A nanobody against a RelE/ParE family toxin

The target was a toxin of the RelE/ParE family, from a type II toxin-antitoxin system in Actinomycetes, and the sequence used may represent just one domain. The site was largely helical, with neighbouring strand residues. Structures and binding changes alike came from computational modelling of the interface, and none was measured.

The target sequence was: MSDRYDLLVARPARRALTQELPIKIAMAVWELLDGALRNDPYRVGKPLRDPFVGQWVARRSSYRVRYRIDEDKHAVVVLDVRARADAYHPRRA

The starting nanobody, numbered sequentially rather than by an antibody scheme, was: EVQLVESGGGVVQPGGSLRLSCVASRITLRGGRMAWYRQTPGNQRDWLATIVSAGITFYADSVKGRFTVSRDNAKNTVYLQMNSLRPEDTALYYCRDIKKGYWGQGTLVTVSS

In silico complex, binder last:
């Protein structure tokens, strides 16, 4: 059964995974991308509103992933990955 | 039967370089999650580097900046380029298909003057 989505990772997300995120967060993100996200991208996250209509976000305790779903190619395109804000320097702390 | 065969180990002086190869047979490394580990006597195998299907790589802090993992899908081969080698890098080096759990036989790297 080959109904899993293909996974495409845009340059900003690739840079985050390989250069910017702490290694443990980056590996956890990869587990989500290559697992649940490819299996069911509509269940894993929630659709975004303006100005990002057509895009989706999946949130976890230490990170979030922004993506879009390309049904013509049966692919999920990962657009951005961010760690959650530093506990010492959140905007309101 | 599935085989992972490492090669390229040898004796090198501190500061030197080696490139290890891991050739797979009867499985494709394309799309796989491949990793390098090393082991010294009396210790567990230590994770060093991982390459995943999108060509994204992850490294342990102890080797980041000195080691580079790469993959050649046409040759069904994963490489570990090791630069700025130190005596503490002396170990038996293994490649592994993480998802399928296969290990290679290992290739010995000795860093000494």
């Amino acid at each position: 059964m080959s109904d899993r989505y293909d996974l495409l990772v845009a340059r900003p997300a690739r840079r985050a995974l390989t250069q910017e995120l702490p290694i443990k967060i980056a590996m956890a993100v990869w587990e989500l991308l290559d697992g649940a996200l490819r299996n069911d991208p509509y269940r894993v996250g929630k659709p975004l509103r303006d100005p990002f209509v057509g895009q989706w976000v999946a949130r976890r305790s230490s990170y979030r992933v922004r993506y879009r779903i390309d049904e013509d190619k049966h692919a999920v395109v990962v657009l951005d990955v961010r760690a959650r804000a530093d506990a010492y320097h959140p905007r309101r702390a | 039967e599935v085989q992972l065969v490492e090669s390229g180990g040898g004796v090198v002086q501190p500061g030197g370089s080696l490139r290890l190869s891991c050739v797979a047979s009867r499985i494709t490394l394309r799309g796989g999650r491949m990793a390098w580990y090393r082991q010294t006597p009396g210790n567990q195998r230590d994770w060093l580097a991982t390459i995943v299907s999108a060509g994204i790589t992850f490294y342990a802090d102890s080797v980041k900046g000195r080691f580079t993992v790469s993959r050649d899908n046409a040759k069904n081969t994963v490489y570990l380029q090791m630069n700025s080698l130190r005596p503490e890098d002396t170990a038996l080096y293994y490649c592994r298909d993480i998802k399928k759990g296969y290990w290679g036989q290992g290739t010995l790297v000795t860093v000494s003057s």

In the starting model, the nanobody's CDR2 residues Val52, Ala54, Ile56 and Phe58 surrounded the toxin's Trp30, and Ala54 made a backbone hydrogen bond to the toxin's Arg14. Framework Trp47 rested on the toxin's Ile23 and Met27. Arg33 in CDR1 and Lys99 in CDR3 formed salt bridges with the toxin's Glu31 and Asp34, respectively. Every mutation was in the nanobody, and each mutant was built on the current lead, the best design up to that point.

The first mutant combined p.Val52Leu and p.Thr57Leu in CDR2. Val52 had packed against the toxin's Trp30, while Thr57 only grazed Thr18. With both in the sequence, predicted affinity was far lower, and the starting design stayed. No reliable pose emerged, so crowding by the longer leucine near Trp30 was only a guess.

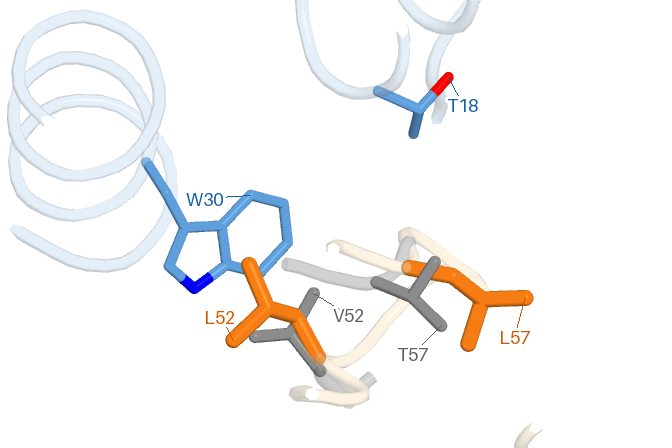
Mutations p.Val52Leu and p.Thr57Leu near target Thr18 and Trp30, with old side chains gray, new ones orange and target residues blue. Here and below, any dashes link polar atoms that lie close in one sampled model; the text follows the consensus of the predictions, so the two can differ.

Next came p.Val52Glu, p.Ser53Tyr and p.Ile56Trp. Val52 had lain on the toxin's Trp30, Ser53 had brushed Trp30 and Asp34, and Ile56 had touched Val9, Arg14, Leu17, Thr18 and Trp30. Judged against the current lead, the trio conferred greatly diminished predicted binding. The model could not place it with confidence. A charge and two large rings may have been too much for a snug, oily surface.

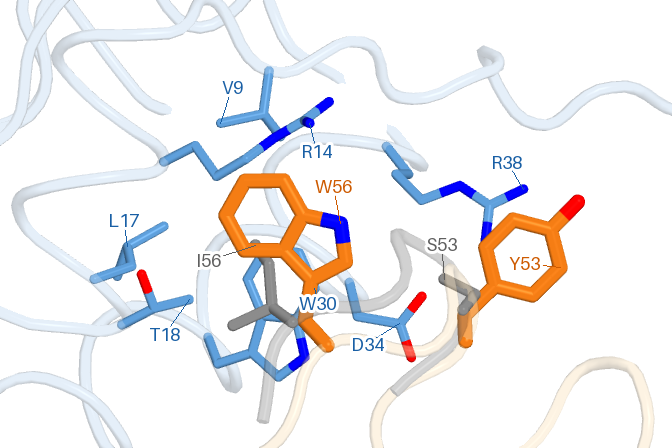
Mutations p.Ile56Trp and p.Ser53Tyr, with target residues including Val9, Arg14, Trp30 and Asp34.

Another mutant carried p.Arg33Tyr, p.Phe58Ile and p.Tyr59Leu. Arg33 had paired with the toxin's Glu31, Phe58 had covered Ile23, Ala26, Met27 and Trp30, and Tyr59 had skimmed Ile23. Modelled binding deteriorated sharply, again without a trustworthy pose. Losing either the charge or the broad ring at 58 could have been responsible.

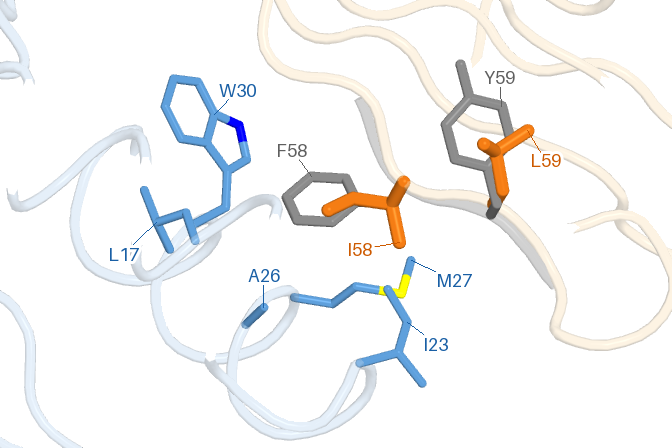
Mutations p.Phe58Ile and p.Tyr59Leu, laid onto the earlier pose, near target Ile23, Ala26, Met27 and Trp30.

The pair p.Leu29Val in CDR1 and p.Ile98Glu in CDR3 replaced residues with no steady hold on the toxin. This mutant's predicted affinity increased, and it became the current lead. Neither new residue made a lasting contact, and Ile56 stopped packing on the toxin's Thr18, so the contacts did not explain the gain.

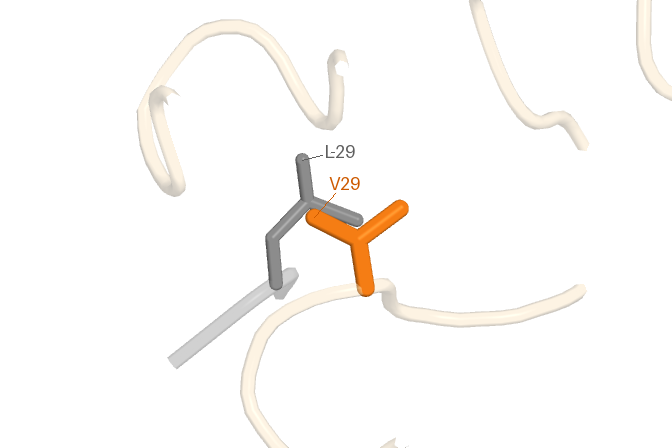
Mutation p.Leu29Val, with no target residue close enough to be drawn.

On that background came p.Arg33Val, p.Phe58Ser and p.Lys99Arg. Arg33 had bridged to the toxin's Glu31, Phe58 had lain across Leu17, Ile23, Ala26 and Met27, and Lys99 had only just reached Asp34 in this lead. With these in place, computed affinity was much lower and the pose was uncertain. Valine could not form a salt bridge and serine offered little nonpolar surface, so both were plausible causes.

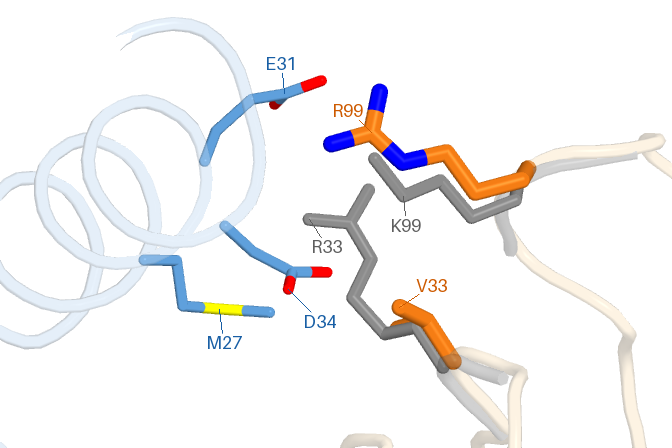
Mutations p.Lys99Arg and p.Arg33Val, laid onto the earlier pose, near target Met27, Glu31 and Asp34.

The mutations p.Phe58His and p.Tyr59Trp exchanged one ring for another at each position. Phe58 had occupied that same patch on the toxin, with Tyr59 at the edge of Ile23. Against the current lead, predicted binding was greatly diminished, and no dependable pose was found. Histidine may have been too polar for the patch, although the bulkier tryptophan could also have interfered.

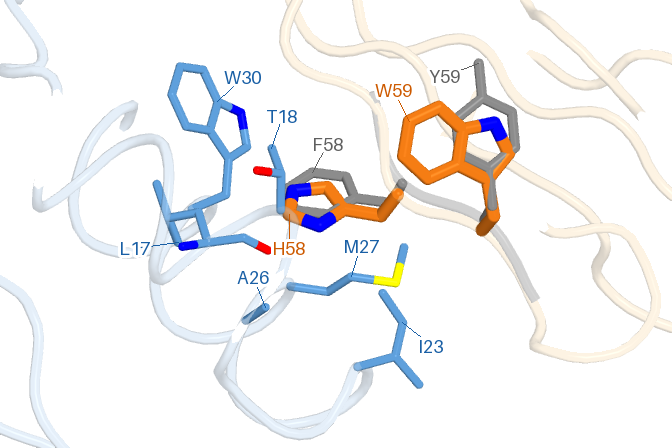
Mutations p.Phe58His and p.Tyr59Trp, laid onto the earlier pose, near target Leu17, Ile23, Ala26 and Met27.

Then p.Val52Ile and p.Ile56Val added a carbon in one place and removed one in another. Both old residues had touched the toxin's Trp30, and Ile56 had also reached Val9 and Arg14. Modelled binding deteriorated. Ile52 spread over Met27, Trp30 and Glu31, but Val56 kept only Trp30, and the nanobody's Ala54 lost its packing there. The extra reach at 52 apparently did not make up for what was lost nearby.

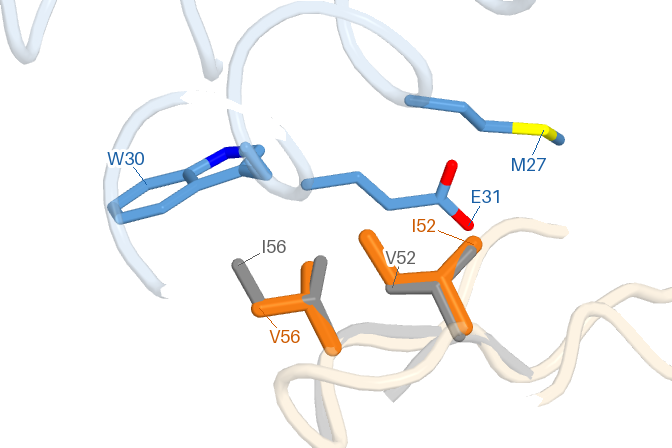
Mutations p.Ile56Val and p.Val52Ile, with the old binder laid onto the new pose, near target Met27, Trp30 and Glu31.

The following mutant joined p.Ala54Leu and p.Gly55Asp in CDR2. Ala54 had packed on the toxin's Trp30, and Gly55 had made no steady contact. Predicted affinity increased, making this the current lead. Leu54 packed on the toxin's Val9, which Ile56 gave up, and made a backbone hydrogen bond to Arg14, which Asp55 lightly touched. A longer nonpolar side chain by the strand and an acid near an arginine both made chemical sense, but their contributions could not be separated.

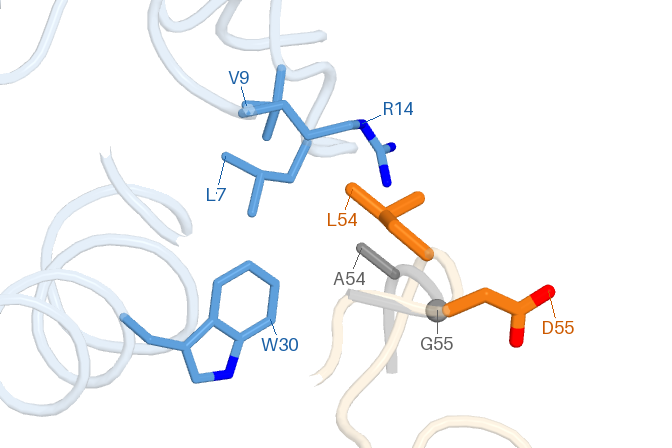
Mutations p.Ala54Leu and p.Gly55Asp near target Leu7, Val9, Arg14 and Trp30.

Next were p.Arg33Asn, p.Thr57Ile and p.Phe58Leu. Arg33 had paired with the toxin's Glu31, Thr57 had grazed Thr18, and Phe58 had spanned Leu17, Ile23, Ala26, Met27 and Trp30. Once these were in, expected affinity was far lower. Asn33 merely brushed Trp30, Ile57 still grazed Thr18, and Leu58 no longer packed on Leu17 or Trp30, though Ile56 regained Val9. The missing salt bridge and reduced coverage probably outweighed that recovery.

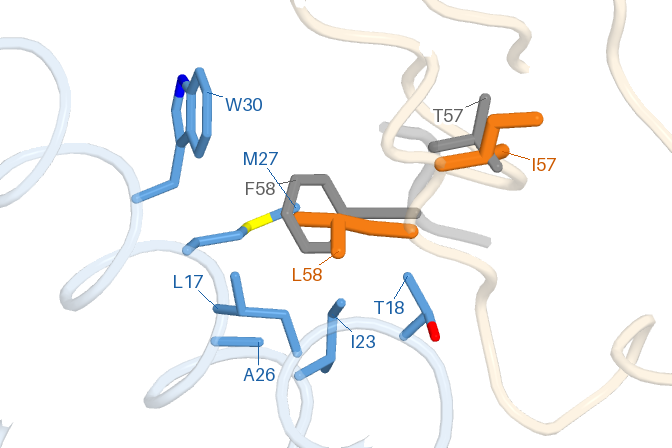
Mutations p.Phe58Leu and p.Thr57Ile near target Leu17, Thr18, Ile23, Ala26, Met27 and Trp30.

Another mutant brought together p.Arg33Lys, p.Ser53Ala and p.Thr57Pro. Arg33 had bridged to the toxin's Glu31, Ser53 had skimmed Trp30 and Asp34, and Thr57 had sat at the edge of Thr18. The set conferred improved predicted binding and was carried forward as the current lead. Lys33 kept the bridge, Ala53 packed on Trp30, Pro57 stayed peripheral, and Asp55 gained a backbone hydrogen bond to Arg14. Alanine may have suited the tryptophan ring better than serine, and proline may have steadied the backbone, but neither was tested alone.

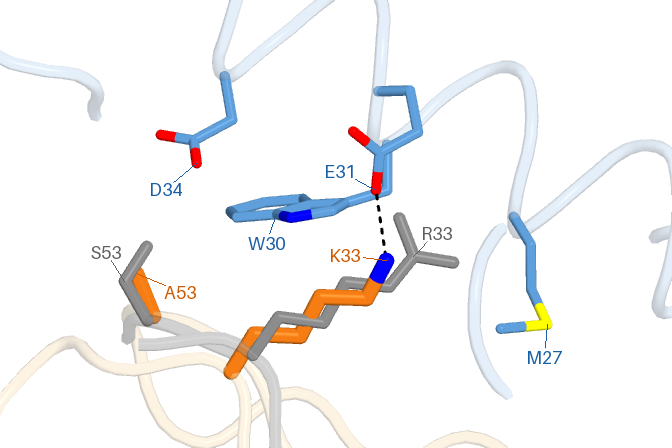
Mutations p.Arg33Lys and p.Ser53Ala near target Met27, Trp30, Glu31 and Asp34.

From there came p.Lys33Ala and p.Leu54Glu. Lys33 had paired with the toxin's Glu31, while Leu54 had packed on Val9 and hydrogen-bonded to Arg14 through the backbone. Modelled binding deteriorated steeply. Neither new residue held a steady contact. Asp55 gained a salt bridge with Arg14, but this seemingly could not replace the lost packing and the bridge to Glu31.

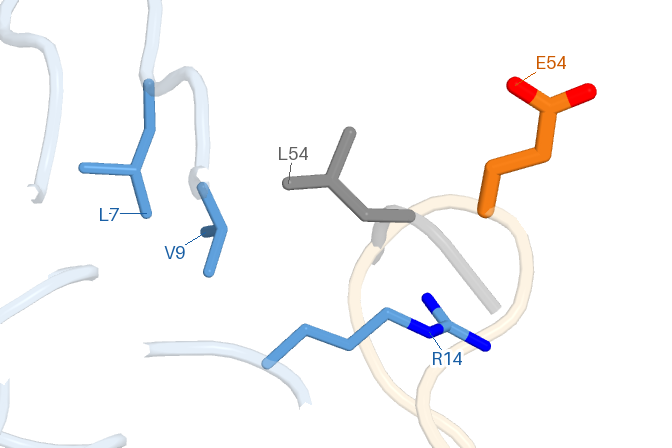
Mutation p.Leu54Glu near target Leu7, Val9 and Arg14.

The pair p.Lys33Arg and p.Ile56Val altered the residue bridging to the toxin's Glu31 and one lying on Trp30. Predicted affinity decreased greatly. Both interactions survived, so the contacts did not account for the drop. Valine at 56 had now appeared in two losing mutants, suggesting that isoleucine filled the space better, though the return to arginine might also have mattered.

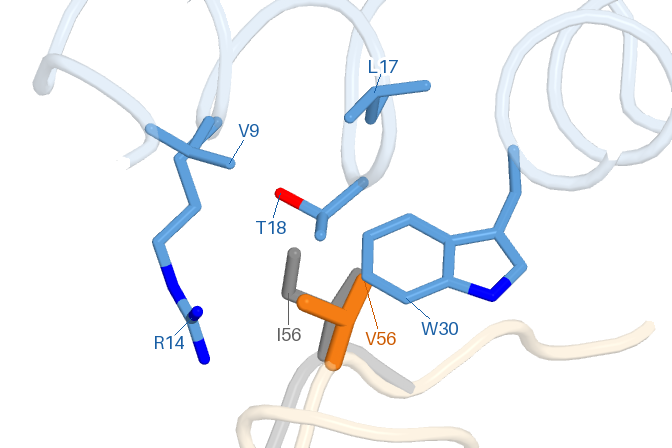
Mutation p.Ile56Val near target Val9, Arg14, Leu17, Thr18 and Trp30.

Then came p.Leu54Ile and p.Tyr59Lys. Leu54 had engaged the toxin's Val9 and Arg14, and Tyr59 had just reached Ile23. With both present, computed affinity was lower. Ile54 kept leucine's contacts and added Trp30, while Lys59 still skimmed Ile23. No lost contact explained the result, although branching next to the backbone at 54, or the new charge at 59, might have fitted less well.

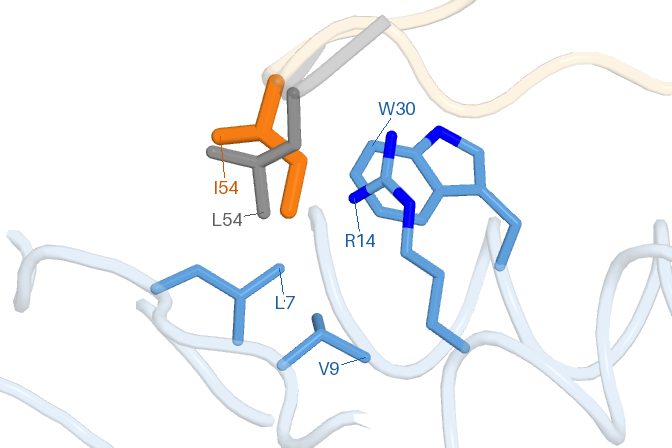
Mutation p.Leu54Ile near target Leu7, Val9, Arg14 and Trp30.

The mutations p.Ile56Tyr and p.Lys99Gly replaced a residue resting on the toxin's Trp30 and another forming a salt bridge with Asp34. Against the current lead, they conferred greatly diminished predicted binding, with no credible pose. Like tryptophan before it, tyrosine may have been too large at 56, and glycine offered no charge for Asp34.

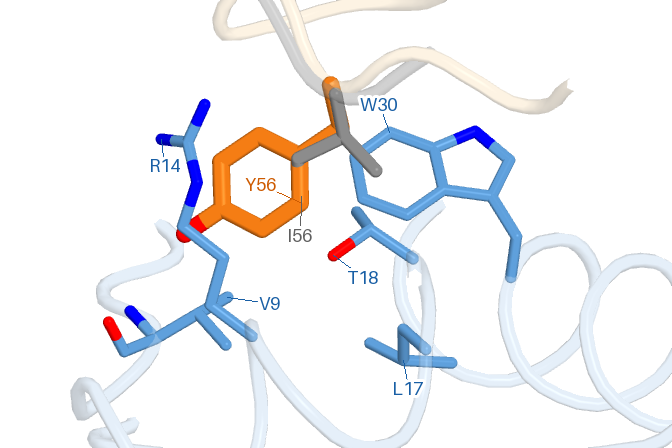
Mutation p.Ile56Tyr near target Val9, Arg14, Leu17, Thr18 and Trp30.

A further mutant paired p.Lys33Ala with p.Leu54Ile, changing the partner of the toxin's Glu31 and the residue next to Val9 and Arg14. Modelled binding deteriorated. Ala33 had no steady contact, while Ile54 packed on Val9 and Trp30 and kept the backbone bond to Arg14. The decline was milder than for the otherwise identical Glu54 mutant, which suggested that a nonpolar residue suited this position better than an acid.

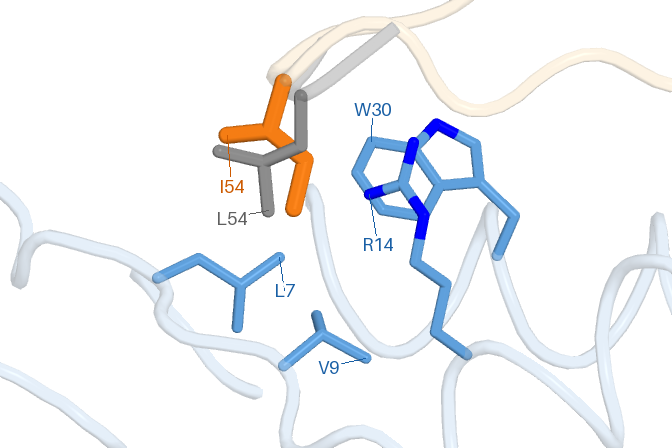
Mutation p.Leu54Ile in the Ala33 mutant, near target Leu7, Val9, Arg14 and Trp30.

Next, p.Val52Tyr and p.Ala53Val enlarged two residues that had packed on the toxin's Trp30. Predicted affinity decreased markedly. Tyr52 added Met27, Val53 added Asp34, and Lys33 and Leu54 gained packing on Glu31 and Trp30, respectively. However, both Leu54 and Asp55 lost their backbone bonds to Arg14. The added bulk probably shifted the loop out of position.

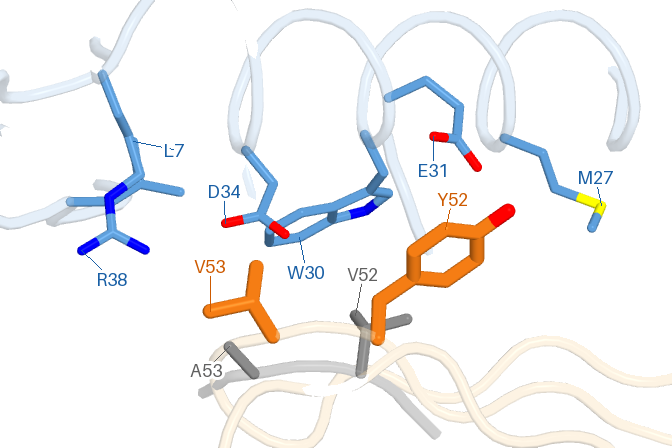
Mutations p.Ala53Val and p.Val52Tyr, with target residues including Met27, Trp30, Glu31 and Asp34.

The mutations p.Thr50Ser and p.Pro57Leu changed CDR2 residues that had only brushed the toxin's Met27 and Thr18, respectively. With these in the sequence, expected affinity was lower. Both light contacts remained, but Asp55 lost its backbone bond to Arg14. That fitted the idea of proline supporting the loop's shape, without excluding a role for Thr50.

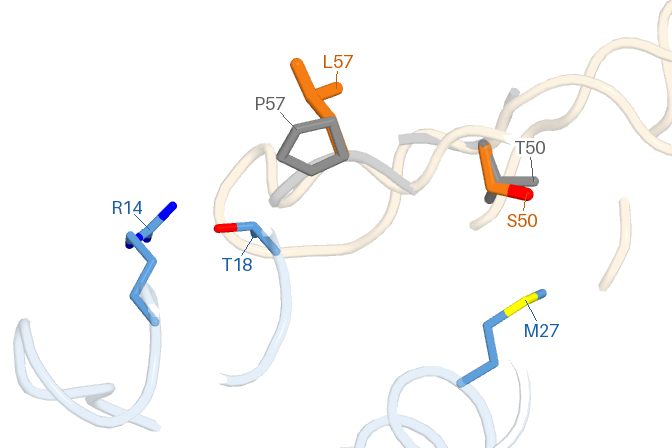
Mutations p.Pro57Leu and p.Thr50Ser near target Arg14, Thr18 and Met27.

The best design overall therefore carried p.Leu29Val, p.Arg33Lys, p.Ser53Ala, p.Ala54Leu, p.Gly55Asp, p.Thr57Pro and p.Ile98Glu. Its modelled interface was confident, and it was predicted to bind far better than the starting nanobody.

Its sequence was: EVQLVESGGGVVQPGGSLRLSCVASRITVRGGKMAWYRQTPGNQRDWLATIVALDIPFYADSVKGRFTVSRDNAKNTVYLQMNSLRPEDTALYYCRDEKKGYWGQGTLVTVSS

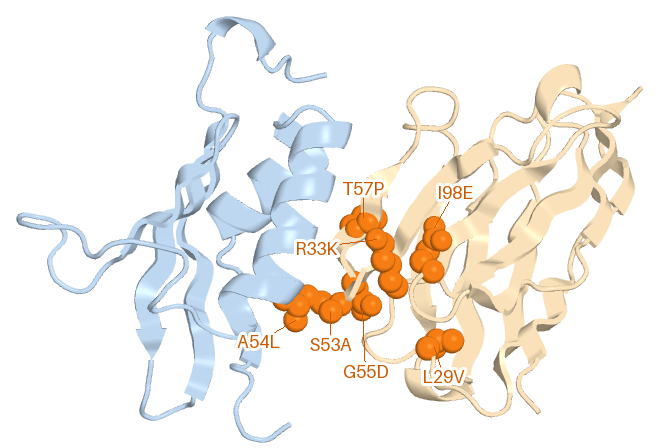
The whole final complex, with the target pale blue, the binder pale orange and side chains that differ from the start as orange spheres.

Taken together, the predictions favored a close nonpolar fit around the toxin's Trp30, supplied by the nanobody's compact Val52 and Ala53 and medium-sized Ile56. Phe58 added a broad ring across the toxin's Ile23, Ala26, Met27 and Trp30, with Trp47 alongside. They favored leucine at 54 against the toxin's Val9, and a loop that let Leu54 and Asp55 make backbone hydrogen bonds to Arg14, perhaps helped by Pro57. Positive side chains at 33 and 99, both lysine in the best design, matched the toxin's Glu31 and Asp34.

They disfavored extra bulk at 52, anything much larger than alanine at 53, valine or large rings at 56, an acid at 54, replacement of Phe58, and loss of either positive charge. Because mutations always came in groups, most of these preferences remained inferences, and additional contacts alone did not ensure better predicted binding.